The target is a DUF2325 domain-containing protein from Eubacteriales: MKKAIAAKRITIVGGNENWVKKLRQEFPNWKFVSASVSSTVDNMSILKAERVILFTDTLGHSNYYKFMQTIQSHHIPFSFLHGVNIERNIIQIYDDIFEKR

The starting binder is a nanobody, numbered here sequentially along the chain: QVQLQESGGGLVQAGGSLRLSCAASGSISSFLFVGWYRQAPGKQRELVAVISSGGTDYADSVKGRFTISRDNAKNTVYLQMDSLRPEDTAVYYCNAVSPTGRGSNYWGQGTQVTVSS

Predicted structure:
Amino acid sequence: MKKAIAAKRITIVGGNENWVKKLRQEFPNWKFVSASVSSTVDNMSILKAERVILFTDTLGHSNYYKFMQTIQSHHIPFSFLHGVNIERNIIQIYDDIFEKR
Amino acid sequence: QVQLQESGGGLVQAGGSLRLSCAASGSISSFLFVGWYRQAPGKQRELVAVISSGGTDYADSVKGRFTISRDNAKNTVYLQMDSLRPEDTAVYYCNAVSPTGRGSNYWGQGTQVTVSS
């Protein structure tokens, strides 16, 4: 499960600081973007992603506008996650990537 | 599933007004975000306005001229477009985003707005 998604170009938007740190360690090739600040580097991480995963716990109205302008305008696949259970979140990320929509 | 249907587009002179409607076959209040996008010929689709439980937001190019609103009883989102300019000419699309599953993402078929000078 983890190896199958580790090679995918995934960009994580937001999330709890502690478990984001754990995800960085587990998936060093993934990109991690703060929900509260956007930069040119952050835009490129989103544009090159095979999927953008947005954590609803940190996704406010203004942040939605910033990220979704890029995501929806360029037809980039995306998913929402919530909560702090890292194992459940990894399973959901696997399902989002490999389950047909 | 959810179907979105835009209406209210048409031809209007610069300075005029149009009101777009986006009717949903499901409950519009269950969506995380509902928004209006537009795409002019040869350009990328751009987000024009968005509404959620947390409020509204607009592209800088339309602030003060366009107003997004929601009527949950009618299951409809509106875009009131005032002081229209030729640069507003585009196909306007309604979009709804649900927190369920893989970021359920619904689009209408679009409605043409043409602003003549």

All structures and binding outcomes below are computed judgments of interface quality, and none has been tested by experiment.

### S52G/Y58N

Both changes fall in CDR2 of the starting binder. S52G removes a small polar side chain and leaves only backbone, while Y58N exchanges a large aromatic ring for a short amide. The model does not place the starting binder on the target reliably, so no partners can be named for Ser52 or Tyr58.

Predicted binding is about the same, and the starting binder remains the running best. The mutant is not placed reliably either, so the contacts give no account of why losing a hydroxyl and a ring together makes so little difference.

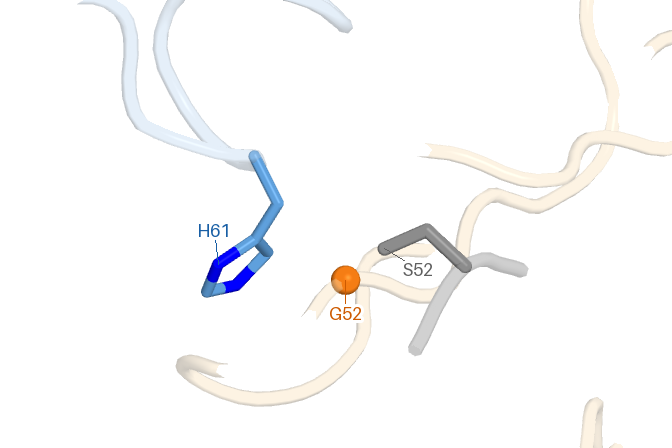
Close-up of S52G, with the old side chain in gray, the new residue in orange and the target's His61 in blue. The close-ups each come from a single predicted structure, whose polar contacts are dashed; the text follows the consensus of the predictions, so the two can differ.

### A59E/N95F

A59E puts a long, negatively charged side chain at the end of CDR2 in place of a methyl group. N95F, at the start of CDR3, replaces a polar amide with a bulky aromatic ring. As before, the running best offers no dependable contacts for Ala59 or Asn95.

This mutant's predicted binding is weaker, and neither change is kept. With no trustworthy pose before or after, the cause stays open, and the two changes cannot be told apart: the new charge, the lost amide or both could be responsible.

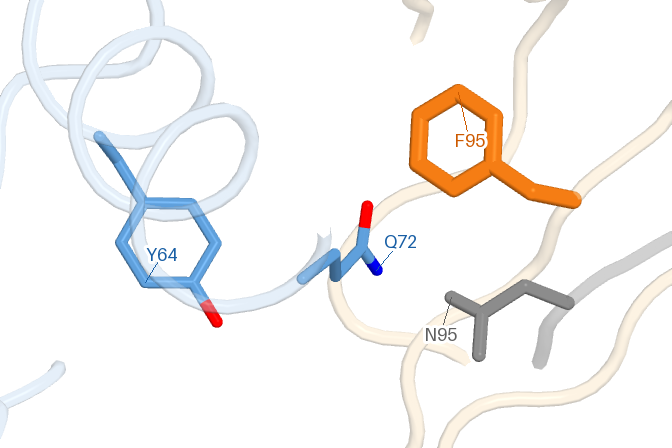
Close-up of N95F, with the target's Tyr64 and Gln72.

### V97E

A single change in CDR3 turns Val97, a compact nonpolar residue, into glutamate, which is longer and negatively charged. What Val97 touches in the running best cannot be said with any confidence.

Predicted binding is weaker, and here the loss belongs to one substitution. Valine therefore stays. No reliable contacts appear for Glu97, so the structure does not explain the result; it shows only that this exchange of a nonpolar side chain for a charged one is unfavorable in the model.

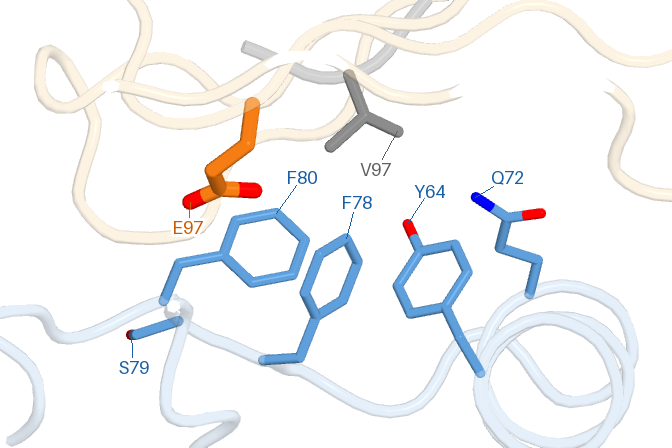
Close-up of V97E, with the target's Tyr64, Gln72, Phe78, Ser79 and Phe80.

### F33L/N105H

F33L, in CDR1, keeps a nonpolar side chain but gives up the aromatic ring. N105H, near the end of CDR3, trades a small amide for a larger ring that is still polar. Neither original residue has a dependable partner in the running best.

The mutant comes out with weaker predicted binding, so Phe33 and Asn105 are both retained. Its own placement is unreliable too, and the contacts cannot say which of the two changes does the harm.

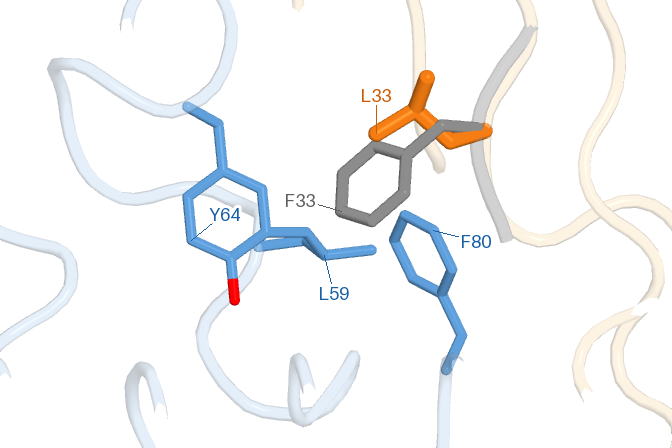
Close-up of F33L, with the old binder laid onto the new pose and the target's Leu59, Tyr64 and Phe80.

### G55R

Gly55 sits in CDR2 and has no side chain. The change to arginine adds a long, positively charged one. No contact can be assigned to Gly55 in the running best.

Predicted binding is about the same, and the change is not carried forward. Arg55 does find partners: it lies against the target's His61 and hydrogen-bonds to the target's Ser62. These contacts bring no predicted gain, perhaps because they add little to the interface as a whole, though the model does not show why.

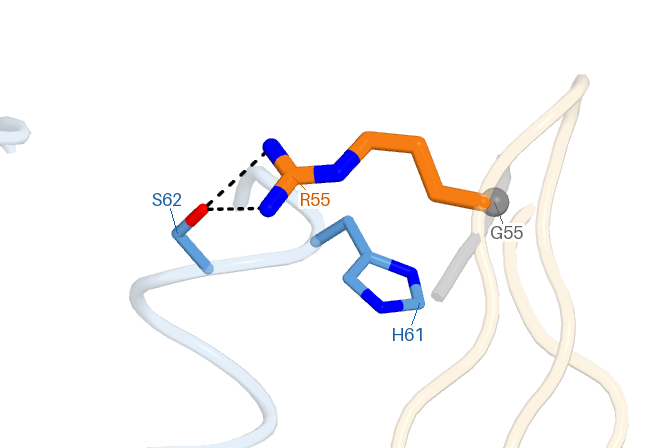
Close-up of G55R, with the target's His61 and Ser62.

### D57Y/G101Y

Two tyrosines enter together. D57Y, in CDR2, replaces a negatively charged side chain with an aromatic one. G101Y, in CDR3, gives a bare glycine position a large ring with a hydroxyl. Asp57 and Gly101 have no reliable contacts in the running best.

Predicted binding is stronger, and this mutant becomes the running best, with both tyrosines carried forward. Tyr57 now packs against the target's Tyr65, while Tyr101 packs against the target's Arg101 and hydrogen-bonds to it. A likely reason is that tyrosine offers both a broad ring and a polar group, where aspartate has no ring and glycine has no side chain. How much each change contributes is unknown.

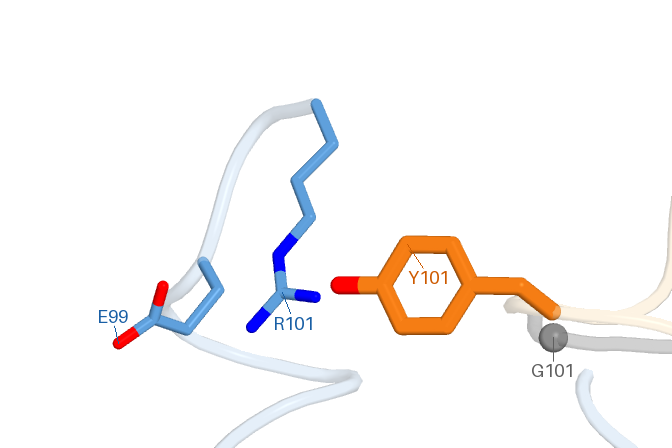
Close-up of G101Y, with the target's Glu99 and Arg101.

### F33W/R102Y

In the new running best, the binder's Phe33 packs on the target's Leu59, Tyr64 and Tyr65, and the binder's Arg102 hydrogen-bonds to the backbone of the target's Glu99. F33W enlarges the aromatic group in CDR1. R102Y replaces a positive charge in CDR3 with a neutral ring.

Much weaker predicted binding follows, and the mutant no longer has a reliable placement. Both original residues stay. Losing arginine's positive charge near an acidic residue may matter, but the larger ring at position 33 could contribute as well, and this pairing does not separate them.

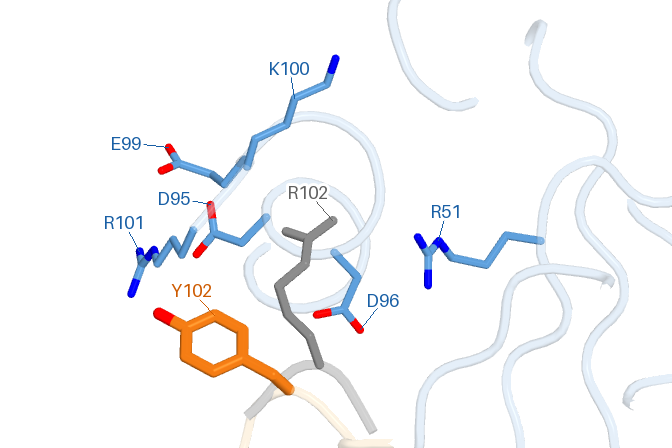
Close-up of R102Y, with the mutant laid onto the earlier design's pose and the target's Arg51, Asp95, Asp96, Glu99, Lys100 and Arg101.

### S52R/G103T

The binder's Ser52, in CDR2, hydrogen-bonds to the target's Tyr65. Gly103, in CDR3, only just reaches the target's Phe78 and Phe80. S52R introduces a long, positively charged side chain, and G103T adds a small one that carries both a hydroxyl and a methyl group.

Predicted binding is stronger, and both changes pass into the running best. Arg52 keeps the hydrogen bond to the target's Tyr65 and adds one to the backbone of the target's Leu59. Thr103 packs along the target strand at Phe78, Ser79 and Phe80 and hydrogen-bonds to the backbone of Phe80. Elsewhere, the binder's Leu47 now packs on the target's Tyr65, and its Tyr101 hydrogen-bonds to the target's Asp95. Both new side chains probably help by supplying groups that serine and glycine lack, but their shares cannot be divided.

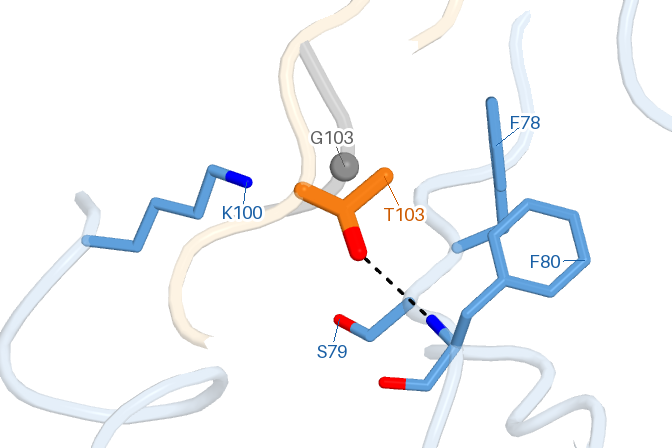
Close-up of G103T, with the target's Phe78, Ser79, Phe80 and Lys100.

### N105L

Asn105, in CDR3, hydrogen-bonds to the target's Gln72 and packs on the target's Phe78. Leucine is similar in size but entirely nonpolar, so N105L tests the amide almost by itself.

The predicted binding is much weaker, and asparagine is kept. No reliable pose remains in which to look for new contacts. The likely reason is that leucine cannot make the hydrogen bond to Gln72, even though it could still suit a nonpolar neighbor such as Phe78.

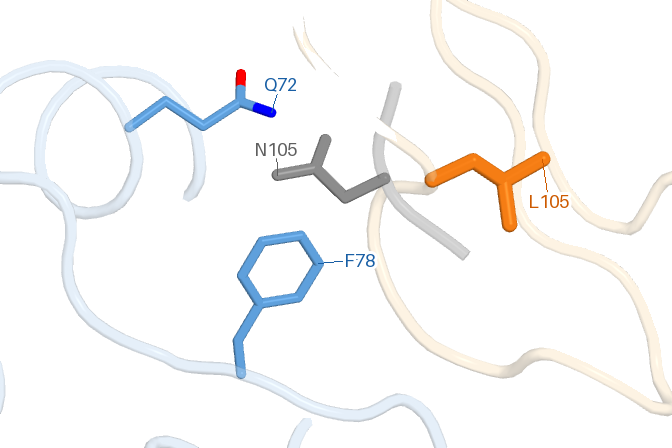
Close-up of N105L, with the target's Gln72 and Phe78.

### P99K

Pro99, in CDR3, packs on the target's Phe80 and does nothing else at the interface. P99K replaces this short, rigid, nonpolar residue with a long, flexible one that ends in a positive charge.

Predicted binding is much stronger, and with only one change made, the gain is clearly due to it. The mutant becomes the running best. Lys99 still packs on the target's Phe80, extends to His82, and hydrogen-bonds to Gln92 and to the backbone of Phe80. The binder's Arg102 also gains contacts: a salt bridge with the target's Asp96, a hydrogen bond to the backbone of Asp95, and packing on Glu99. Lysine's length and polar end probably let it combine nonpolar packing with hydrogen bonds that proline's side chain cannot make.

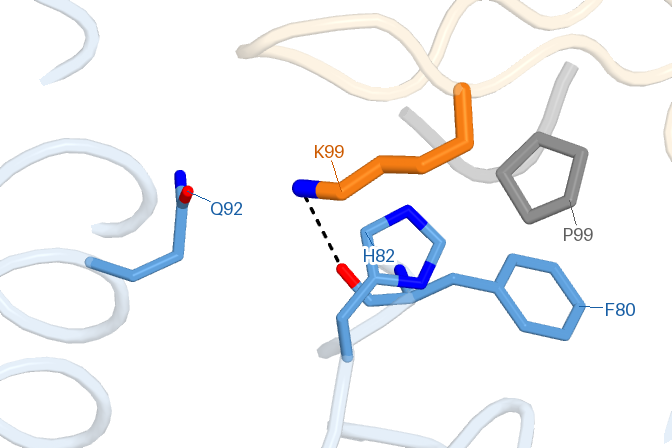
Close-up of P99K, with the target's Phe80, His82 and Gln92.

### R102Y

This change was seen earlier alongside F33W and now stands alone. In the running best, the binder's Arg102 forms a salt bridge with the target's Asp96, hydrogen-bonds to the backbone of Asp95 and Lys100, and packs on Asp95, Glu99 and Lys100.

Predicted binding becomes much weaker, and the reliable pose is lost. Arginine stays. Tyrosine is large and can hydrogen-bond, but it has no positive charge to pair with Asp96, which is the probable cause. The result also shows that R102Y is damaging without any change at position 33.

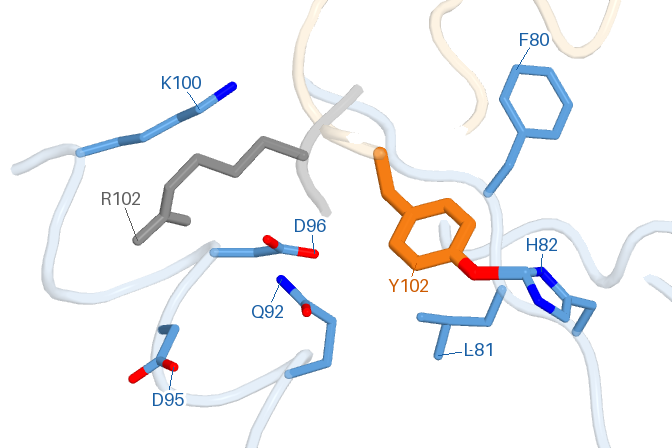
Close-up of R102Y, with the target's Phe80, Leu81, His82, Gln92, Asp95, Asp96 and Lys100.

### F33L/T103Y

The binder's Phe33 packs on the target's Leu59, Tyr64, Met68 and Phe80. Its Thr103 packs on the target's Phe78 and Ser79 and hydrogen-bonds to the backbone of Phe80. F33L removes a ring from CDR1, and T103Y puts a much larger one into CDR3.

The outcome is much weaker predicted binding, and neither change is kept. Leu33 retains only the packing on Tyr64. Tyr103 leaves the strand residues and comes only marginally close to the target's Arg51 and Lys100. The binder's Lys99 loses its contacts with Phe80, while its Arg52 exchanges packing on Leu59 for a hydrogen bond to Tyr65. Tyrosine may simply be too large for the place threonine occupies, but the loss of Phe33 is mixed into the same result.

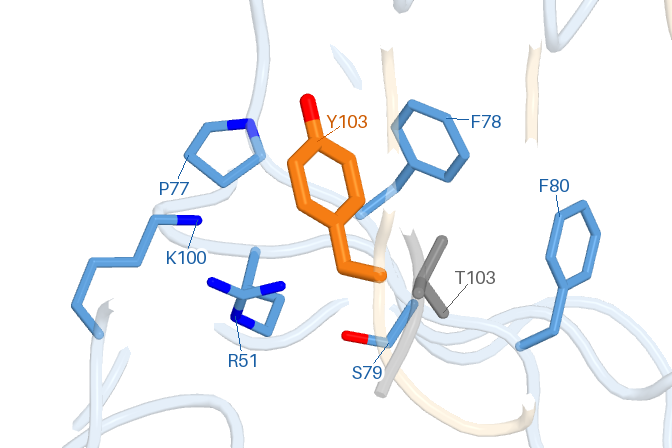
Close-up of T103Y, with the target's Arg51, Pro77, Phe78, Ser79, Phe80 and Lys100.

### V97Y/T103D

Val97 packs on the target's Phe78 and Phe80, close to where Thr103 packs on Phe78 and Ser79 and hydrogen-bonds to the backbone of Phe80. V97Y exchanges a compact nonpolar side chain for a large aromatic one. T103D keeps a small side chain but makes it negatively charged.

Predicted binding is much weaker, and no dependable pose survives, so valine and threonine remain. Bulk at position 97 and charge at position 103 are both plausible faults beside these nonpolar rings. The pair does not reveal which matters more.

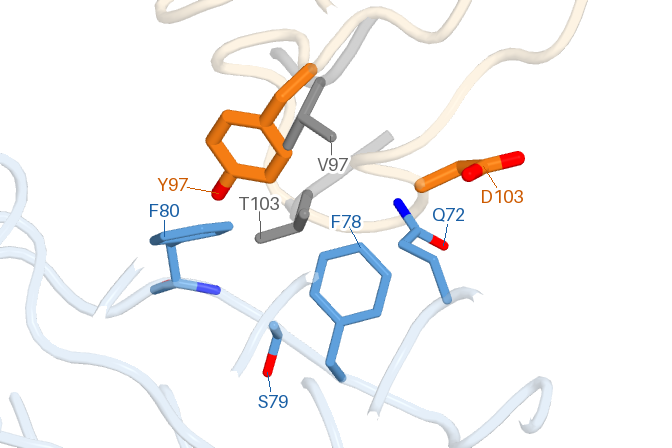
Close-up of V97Y/T103D, with the mutant laid onto the earlier design's pose and the target's Gln72, Phe78, Ser79 and Phe80.

### L32M/R102L

In CDR1, Leu32 packs on the target's Phe80; L32M keeps it nonpolar but makes it more flexible. In CDR3, R102L removes the charge that pairs with the target's Asp96, along with the hydrogen bonds to the backbone of Asp95 and Lys100.

Again the predicted binding is much weaker and the placement unreliable, and the running best is unchanged. Leucine can neither carry a positive charge nor hydrogen-bond through its side chain, which probably explains much of the loss. The effect of L32M alone remains unknown.

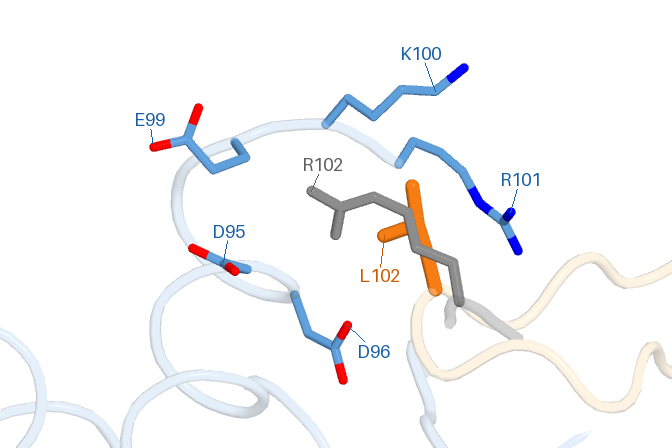
Close-up of R102L, with the target's Asp95, Asp96, Glu99, Lys100 and Arg101.

### N105F

Asn105 still hydrogen-bonds to the target's Gln72 and packs on Phe78. N105F replaces its amide with a large, nonpolar ring.

Predicted binding is much weaker, and asparagine stays. Phe105 packs on the target's Met68, Gln72 and Phe78, so it touches more residues than before, but the hydrogen bond is gone and the whole pose shifts. The binder's Tyr37, Gln44 and Arg45 lose their contacts with the target's Gln72, His74 and Ser73. Meanwhile, its Leu32 gains packing on His82, and its Arg102 gains hydrogen bonds to the backbone of Phe80. The likely reason is that added nonpolar contact does not make up for a lost polar partner and a bulkier side chain.

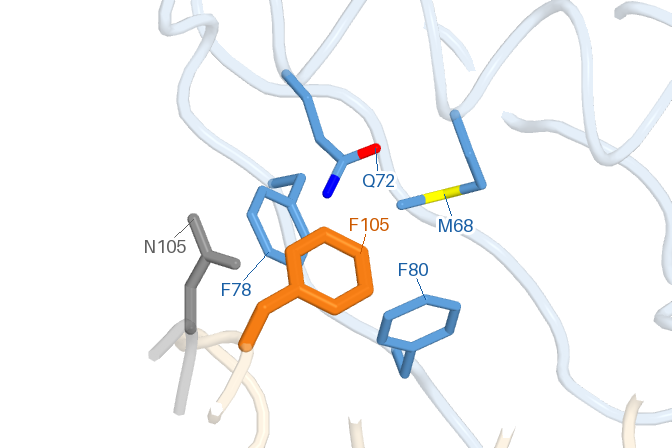
Close-up of N105F, with the target's Met68, Gln72, Phe78 and Phe80.

### V50F/N95E

Val50, in CDR2, packs on the target's Tyr65, and Asn95, in CDR3, hydrogen-bonds to the target's Gln72. V50F adds a bulky ring, and N95E replaces a neutral amide with a longer, negatively charged side chain.

Predicted binding is much weaker, and both original residues are retained. The binder settles in a different pose, where Phe50 packs on the target's Leu47 and His74 and Glu95 forms a salt bridge with the target's Lys48. A new salt bridge therefore does not rescue the interface. The larger ring, the new charge or both may disfavor the original arrangement.

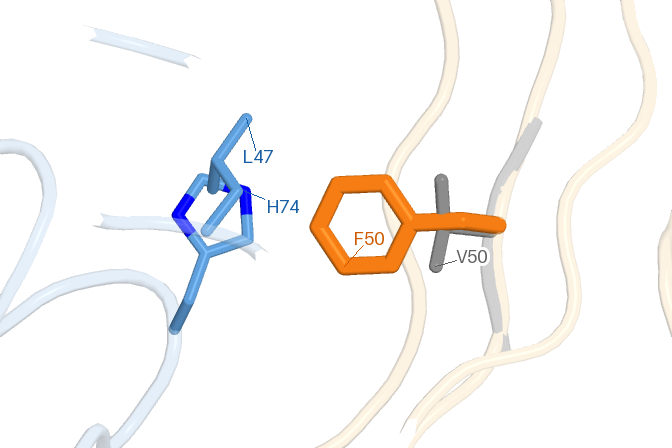
Close-up of V50F, with the old binder laid onto the new pose and the target's Leu47 and His74.

### The overall best

The best design overall is the P99K mutant, which carries S52R, D57Y, P99K, G101Y and G103T relative to the start. Its predicted binding is much stronger than that of the starting binder, and its modelled pose is a confident one.

The final binder: QVQLQESGGGLVQAGGSLRLSCAASGSISSFLFVGWYRQAPGKQRELVAVIRSGGTYYADSVKGRFTISRDNAKNTVYLQMDSLRPEDTAVYYCNAVSKTYRTSNYWGQGTQVTVSS

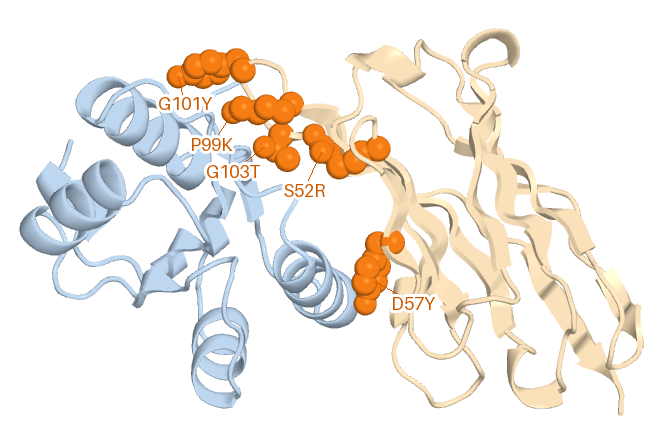
The whole final complex, with the target in pale blue, the binder in pale orange and the side chains that differ from the start as orange spheres.

### What this target wants from a binder

The predictions favor a CDR3 that reads the target's Phe78–Phe80 strand and the acidic stretch near its C-terminus together. Position 99 favors a long, positively charged side chain that can also pack: lysine has the clearest support, since it was changed alone. Position 102 favors arginine, facing the target's Asp95, Asp96 and Glu99; tyrosine fails there by itself, and leucine fails in a pair. Position 105 favors asparagine for its hydrogen bond to Gln72, as leucine and phenylalanine each fail alone.

Beside the strand, position 97 favors a compact nonpolar residue. Glutamate alone is unfavorable there, and tyrosine did poorly in a pair. Threonine suits position 103, with less certainty, because it was always changed alongside another residue. Tyr57 and Tyr101 arrived together, so their separate worth is unresolved, as is that of Arg52.

Phe33 appears to suit the nonpolar patch around the target's Leu59, Tyr64, Met68 and Phe80, and Asn95 and Val50 also look worth keeping, though none of the three was tested alone. The model advises against removing the charge at position 102, the amide at 105 or the nonpolar character at 97, and against counting contacts as gains in themselves: Arg55, Phe105 and Glu95 all found partners without improving predicted binding.